# Side-chain changes in a nanobody designed against Pseudomonas ribosomal protein L7/L12

The target was the 50S ribosomal protein L7/L12 from Pseudomonas, possibly represented by a single domain. Its site consisted mainly of helices and adjoining loops.

Target sequence: MEHPSMSTDEQEAAAYEETEFVVVLLDAGVKKTDVIKAIRESTGLGLKEAKAIVDAAPAQILTVNSMGAAVAKQNAETIKKILEEAGAKVEIR

Starting nanobody (VHH) sequence: QVQLVESGGGLVQVGGSLRLSCVVSGSISGSSVIGWYRQAPGKRREMVADIISRDIPLYAGSVKGRFTISRDNAKKTSYLQMNNVKPEDTGVYYCRLRSGGEYWGQGTQVTVSS

Computed backbone of the complex, before any changes:
């Protein structure tokens, strides 16, 4: 039995776009301690890991489990807003 | 040592409701994110919902408006209220905690039947 459907490439692209977004810390700004705290609150990362991200900026922020960093767009936007309130420059990719 | 135990899975009819619980035991220091992930046979485990430390919930698009995540810090328990369930919600639901380390429960089966 065959189902009429989009091509495999289109199905994979649609699924990929749903969870493709990554939050990138471009610059922690002057309030690095506040940005570290905001990263830990948003991700559950430990202090060493969150500080490493801040020190390595530009750097990806791991917002999901160890299987990947990509998140849905609305969730990425929420995390971006939290980090910007702490003084960071943030981009969603 | 941190352990997560899920409960509340089972059989539920399409359009019905089910509430999952995840009890965290052990000591956790610092900020934490607790949430729910699910896996259907032959598919990747996917995020369903998380609560970050500010009690801000994050949802997968496929469940937003139908599922509600909450937590009771006194009981060290996270809840997933599943409303208006659909066949595609069938899978094993895992509780996940990230607090420096990352911890997973063993999962609870949810089966949506017509």
């Amino acid at each position: 039995m065959e189902h009429p459907s989009m091509s495999t490439d289109e199905q994979e692209a649609a699924a990929y776009e749903e969870t493709e977004f990554v939050v990138v810390l471009l610059d922690a700004g002057v309030k690095k301690t506040d940005v570290i705290k905001a990263i830990r609150e948003s991700t559950g990362l430990g202090l060493k890991e969150a500080k490493a991200i801040v020190d390595a900026a530009p750097a990806q922020i791991l917002t999901v489990n160890s299987m990947g960093a990509a998140v849905a767009k609305q969730n990425a936007e929420t995390i971006k807003k939290i980090l910007e309130e702490a003084g960071a420059k943030v981009e969603i990719r | 040592q941190v352990q997560l135990v899920e409960s509340g899975g089972g059989l539920v009819q399409v359009g019905g409701s089910l509430r999952l619980s995840c009890v965290v035991s052990g000591s956790i220091s610092g900020s934490s994110v607790i949430g729910w992930y699910r896996q259907a046979p032959g598919k990747r485990r996917e995020m369903v919902a998380d609560i970050i430390s500010r009690d801000i919930p994050l949802y997968a698009g496929s469940v937003k408006g139908r599922f509600t995540i909450s937590r009771d810090n006194a009981k060290k328990t996270s809840y997933l209220q599943m409303n208006n369930v659909k066949p595609e919600d069938t899978g094993v639901y895992y509780c996940r905690l990230r607090s420096g380390g990352e911890y997973w429960g063993q999962g609870t089966q949810v089966t949506v039947s017509s």

Residues were numbered sequentially along each chain, without an antibody numbering scheme. Initially, the binder's CDR1 loop lay against target Arg40, Thr43 and Gly44, and CDR3 also met Gly44. CDR2 covered target Glu41 and Ser42 and reached a second stretch running from Asn75 to Glu85.

All structures and binding outcomes described here were computed, not measured. Each variant was compared with the parent sequence, meaning the best design up to that point.

## Variant 1

Were the binder to take on Ser31 to Asp and Gly100 to Thr, the predicted result would be a large loss of binding. Ser31 in CDR1 had rested against target Arg40, and Gly100 in CDR3 had formed a backbone-to-backbone hydrogen bond with target Gly44. The variant could not be placed reliably on the target. A branched threonine may have hindered the close approach of the two backbones, although neither change was tested alone.

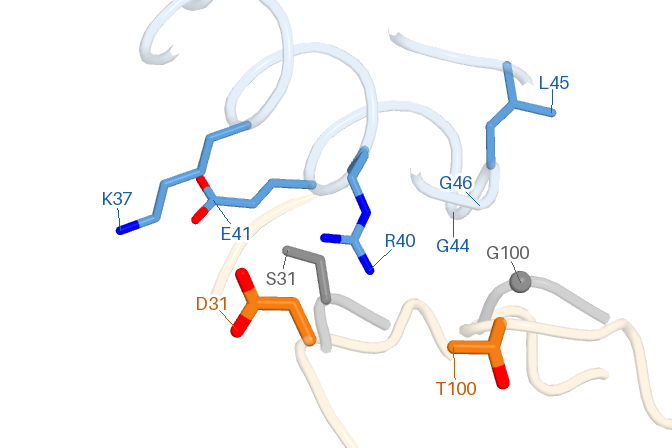
Ser31 to Asp and Gly100 to Thr near target Arg40 and Gly44, with old side chains gray, new ones orange and target residues blue. These views use one predicted model apiece and draw its polar contacts as dashes; the discussion ignores those that don't recur across predictions.

## Variant 2

Should Ser53 to Gly, Leu58 to Lys and Gly100 to Tyr be adopted, the target was expected to be held far more weakly. In the parent's CDR2, Ser53 had bonded to the backbone of target Glu41, and Leu58 had lain against target Asn75, Thr78 and Ile79. No dependable complex emerged. A charge on that partly nonpolar patch, a looser CDR2 or crowding at target Gly44 could each have contributed.

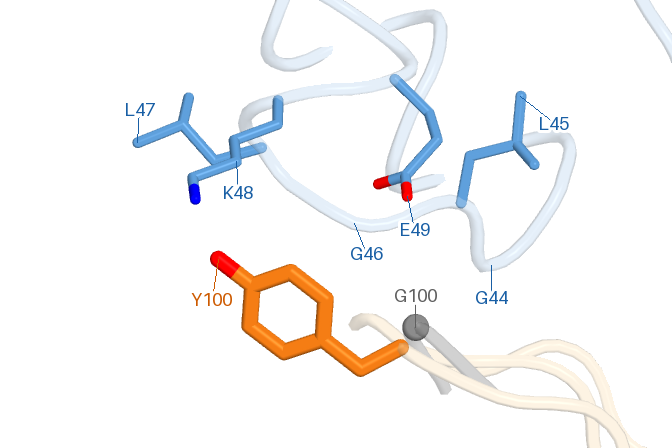
Gly100 to Tyr, superimposed on the parent's pose, beside target Gly44 through Glu49.

## Variant 3

Under Ser32 to Leu and Arg54 to Ser, the interface was predicted to become much weaker. Ser32 in CDR1 had made no persistent contact, whereas Arg54 in CDR2 had formed a salt bridge with target Glu85. The variant's binding geometry was uncertain. Loss of the charge pair was a plausible cause, but leucine might also have disturbed CDR1.

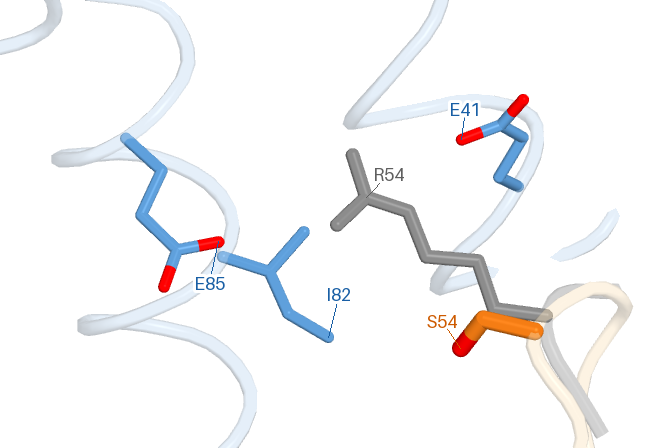
Arg54 to Ser, overlaid on the parent's pose, with target Glu41, Ile82 and Glu85.

## Variant 4

Applied to this binder, Ser31 to Gly, Ser53 to Glu and Gly100 to Asp were predicted to be highly detrimental to binding. The original residues had met target Arg40, Glu41 and Gly44, respectively, and their replacements could not be positioned with confidence. Repulsion between the new glutamate and target Glu41 was one possible explanation.

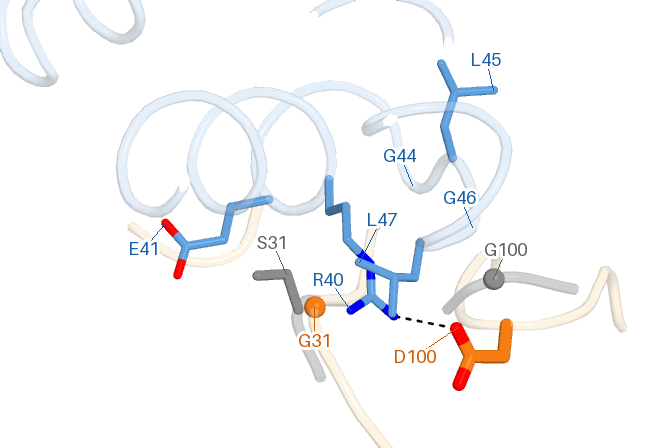
Gly100 to Asp and Ser31 to Gly near target Arg40, Glu41 and Gly44.

## Variant 5

For the binder in complex with the target, Ile56 to Val with Arg98 to Tyr was computed to reduce affinity sharply. Ile56 in CDR2 had touched target Ile82, and Arg98 in CDR3 had leaned on target Gly44. No credible bound arrangement was found. Valine shortened a nonpolar side chain, while a rigid tyrosine ring may have fitted the target loop less readily than flexible arginine.

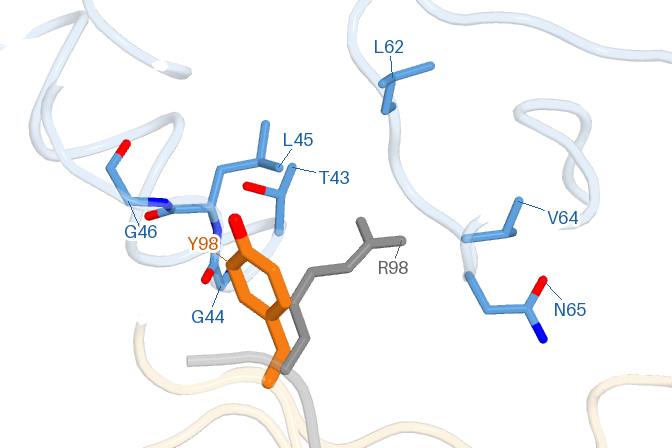
Arg98 to Tyr, placed on the parent's pose, near target Thr43, Gly44 and Asn65.

## Variant 6

Were the binder to take on Ile52 to Leu, the predicted result would be improved binding. This CDR2 position sat against target Ser42 both before and after, and binder Arg54 gained contact with target Glu41. Leucine retained the size and nonpolar character of isoleucine but branched farther from the backbone, which may have let the loop settle better against the helix. This variant became the parent sequence.

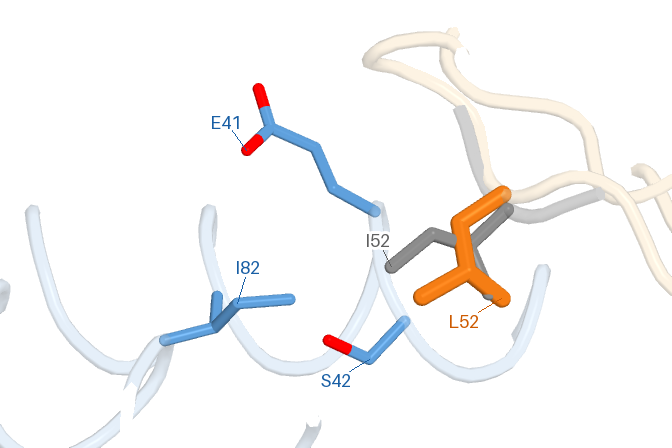
Ile52 to Leu with target Glu41, Ser42 and Ile82.

## Variant 7

Should Val33 to Tyr, Leu52 to Asn and Gly100 to Phe be adopted, the target was expected to be held much more weakly. The parent residues had met target Thr43, Ser42 and Gly44, respectively. The variant had no well-defined placement. Two added rings may have crowded this short segment, and asparagine put a polar amide where a hydrocarbon side chain had been.

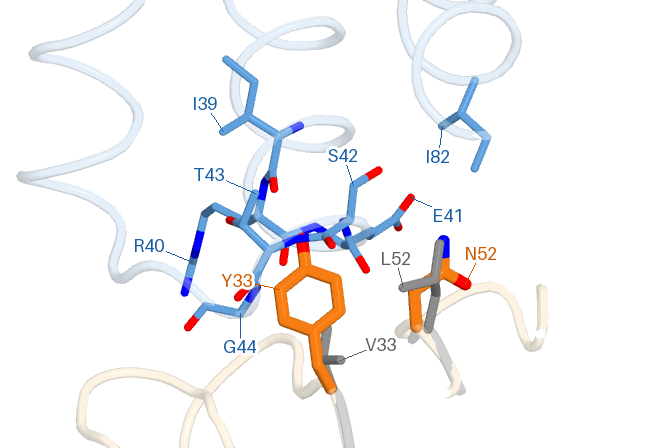
Val33 to Tyr and Leu52 to Asn, overlaid on the parent's pose, near target Ser42, Thr43 and Gly44.

## Variant 8

Under Ser31 to Thr, Ser32 to Ala and Ser53 to Ala, the interface was predicted to become stronger. Thr31 lay against target Arg40 and Glu41, as serine had in the parent, and position 32 still lacked a lasting contact. Ala53 preserved both the packing and the backbone hydrogen bond with target Glu41, so neither required the serine hydroxyl. These unchanged contacts did not explain the gain. All three changes were carried forward.

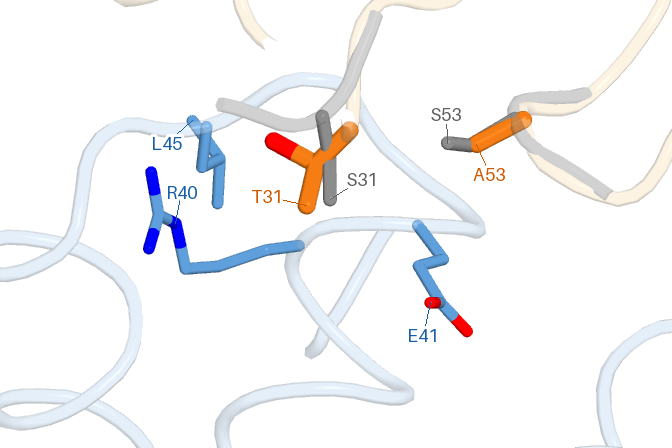
Ser31 to Thr and Ser53 to Ala with target Arg40, Glu41 and Leu45.

## Variant 9

Applied to this binder, Thr31 to Trp was predicted to be detrimental to binding. Tryptophan kept the contacts with target Arg40 and Glu41 and also reached Gly44. The wider footprint brought no benefit, perhaps because a bulky ring suited this charged surface less well than a small hydroxyl-bearing side chain.

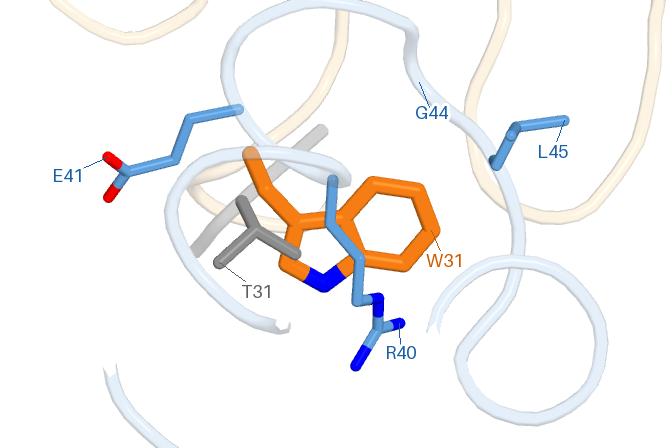
Thr31 to Trp with target Arg40, Glu41, Gly44 and Leu45.

## Variant 10

For the binder in complex with the target, Leu52 to His was computed to be a strongly affinity-reducing change. Leucine had rested on target Ser42, whereas histidine yielded no trustworthy complex. As the only change, it suggested that a flat, polar ring was a poor substitute for an aliphatic side chain here.

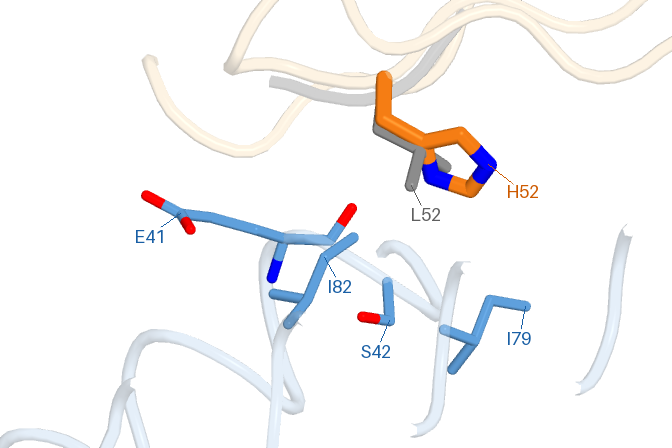
Leu52 to His with target Glu41, Ser42, Ile79 and Ile82.

## Variant 11

Were the binder to take on Arg54 to Phe and Leu58 to Met, a large loss of binding would be expected. In this parent, Arg54 had formed salt bridges with target Glu41 and Glu85, and Leu58 had covered target Asn75, Thr78 and Ile79. The variant's contacts could not be assigned reliably. Phenylalanine offered no charge to the acidic residues and methionine lacked leucine's branched shape, so either might have mattered.

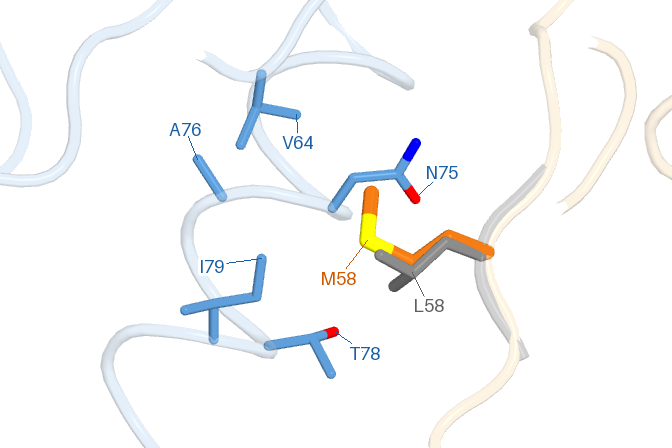
Leu58 to Met, superimposed on the parent's pose, near target Asn75, Thr78 and Ile79.

## Variant 12

Should Asp55 to Gly and Ile56 to Thr be adopted, the target was predicted to be held more tightly. Position 55 in CDR2 made no persistent contact in either form. Ile56 had packed against target Ile82, whereas Thr56 only grazed Thr78 and Ile82, and binder Arg54 now approached the similarly charged target Lys37. These contacts did not account for the improvement. Glycine may have eased the turn of the loop or removed an unfavorable negative charge. Both changes entered the parent sequence.

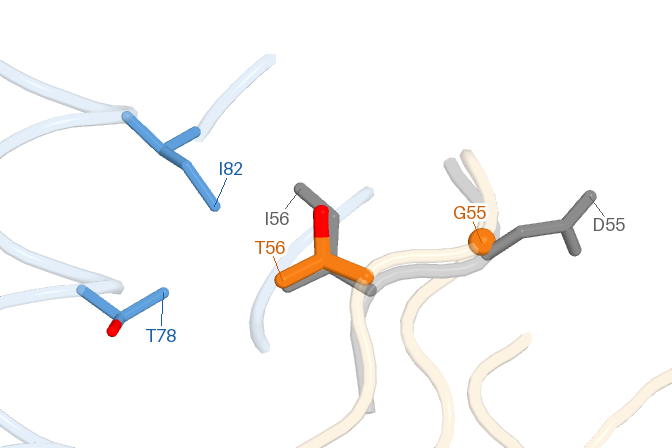
Ile56 to Thr and Asp55 to Gly with target Thr78 and Ile82.

## Variant 13

Under Thr31 to Ala, Leu58 to Phe and Tyr59 to Gln, the modelled interface became far weaker. Thr31 had met target Arg40 and Glu41, Leu58 had lain along the target helix bearing Asn75, and Tyr59 in CDR2 had bonded to that asparagine through its backbone. No convincing bound structure was obtained. Phenylalanine may have been too bulky for the helix face, but its effect could not be separated from the others.

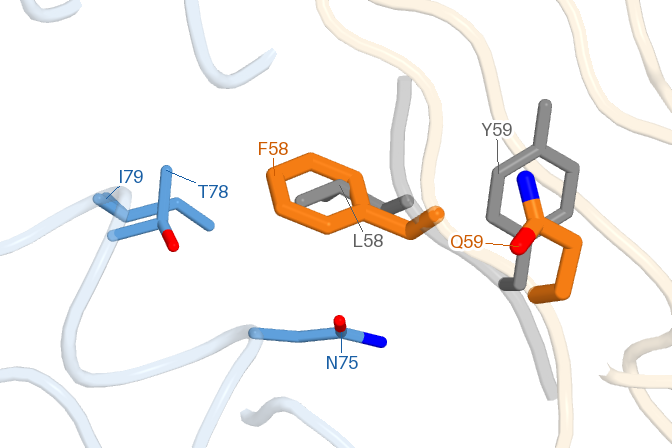
Leu58 to Phe and Tyr59 to Gln with target Asn75, Thr78 and Ile79.

## Variant 14

Applied to this binder, Arg98 to Pro and Gly100 to Asp were predicted to be severely detrimental to binding. Both parent residues had engaged target Gly44. Pro98 only brushed target Thr43 and Gly44, while Asp100 lost the backbone hydrogen bond and made marginal contact with target Gly46 and Leu47. Adding proline and removing glycine both restricted the backbone, which probably altered the fit of CDR3.

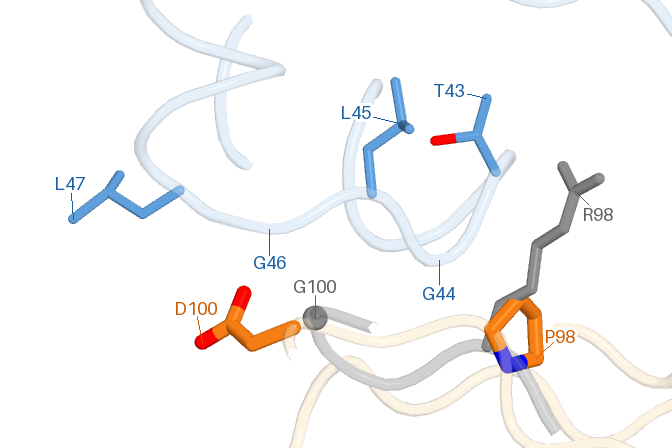
Gly100 to Asp and Arg98 to Pro beside target Thr43 through Leu47.

## Variant 15

For the binder in complex with the target, Arg98 to His was computed to be an affinity-reducing change. Arginine had rested on target Gly44. Histidine contacted target Thr43, Gly44 and Leu45 and formed a hydrogen bond to the Thr43 backbone. The added contacts left the decline unexplained, although arginine's charge or flexibility may have been useful.

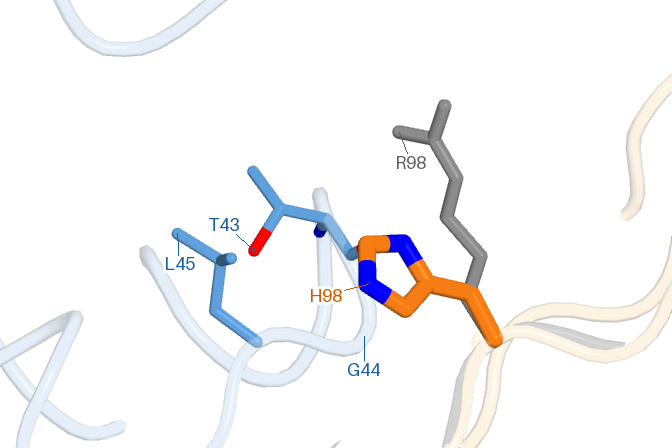
Arg98 to His with target Thr43, Gly44 and Leu45.

## Variant 16

Were the binder to take on Leu58 to Val and Tyr59 to Phe, the predicted result would be a large loss of binding. Leu58 had spanned target Asn75, Thr78 and Ile79, and the Tyr59 backbone had bonded to target Asn75. The variant's orientation on the target was unresolved. Phenylalanine could in principle have kept a backbone bond, making valine's shorter reach a plausible cause, although a role for the tyrosine hydroxyl was not excluded.

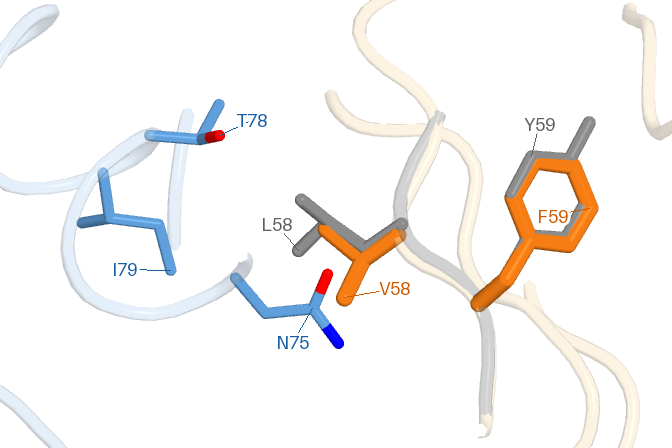
Leu58 to Val and Tyr59 to Phe, placed on the parent's pose, with target Asn75, Thr78 and Ile79.

## Final design and target preferences

The best design overall was variant 12: QVQLVESGGGLVQVGGSLRLSCVVSGSISGTAVIGWYRQAPGKRREMVADILARGTPLYAGSVKGRFTISRDNAKKTSYLQMNNVKPEDTGVYYCRLRSGGEYWGQGTQVTVSS

It carried Ser31 to Thr, Ser32 to Ala, Ile52 to Leu, Ser53 to Ala, Asp55 to Gly and Ile56 to Thr. It was predicted to bind far better than the starting design, and its interface was modelled with confidence. The framework also took part: the backbone of binder Gly61 bonded to target Ser66 and Met67, while binder Lys64 lay against target Val71 and bonded to Gln74.

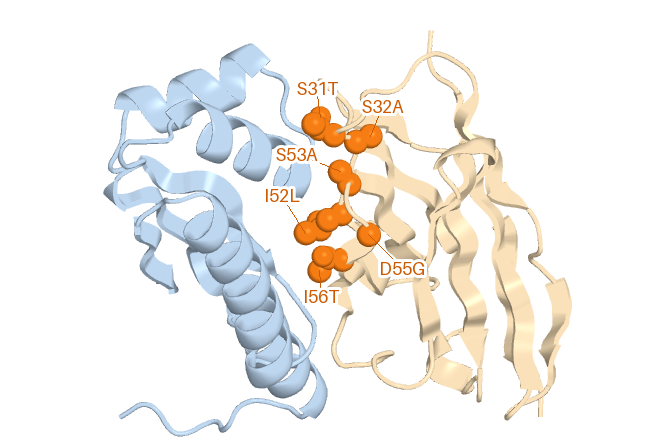
The whole final complex, with the target pale blue, the binder pale orange and side chains that differ from the start as orange spheres.

The predictions favored a binder with aliphatic CDR2 side chains against the target helices: Leu52 on target Ser42, and Leu58 across target Asn75, Thr78 and Ile79. They also favored retaining the backbone hydrogen bonds from binder Ala53, Tyr59 and Gly100 to target Glu41, Asn75 and Gly44, respectively. Around these, the preferred binder placed compact Thr31 and Val33 against target Arg40 and Thr43, Arg54 beside the acidic target Glu41, and Arg98 on target Gly44.

Single changes argued against tryptophan at binder position 31 and histidine at 52 or 98, even where contacts were added. Every variant that replaced binder Arg54, Leu58, Tyr59 or Gly100 was predicted to bind far more weakly, though always alongside other changes, so the case for keeping each was less direct. Overall, the predictions favored small or similarly sized replacements in CDR1 and CDR2, an unaltered CDR3, and avoiding new rings or acidic side chains at the interface.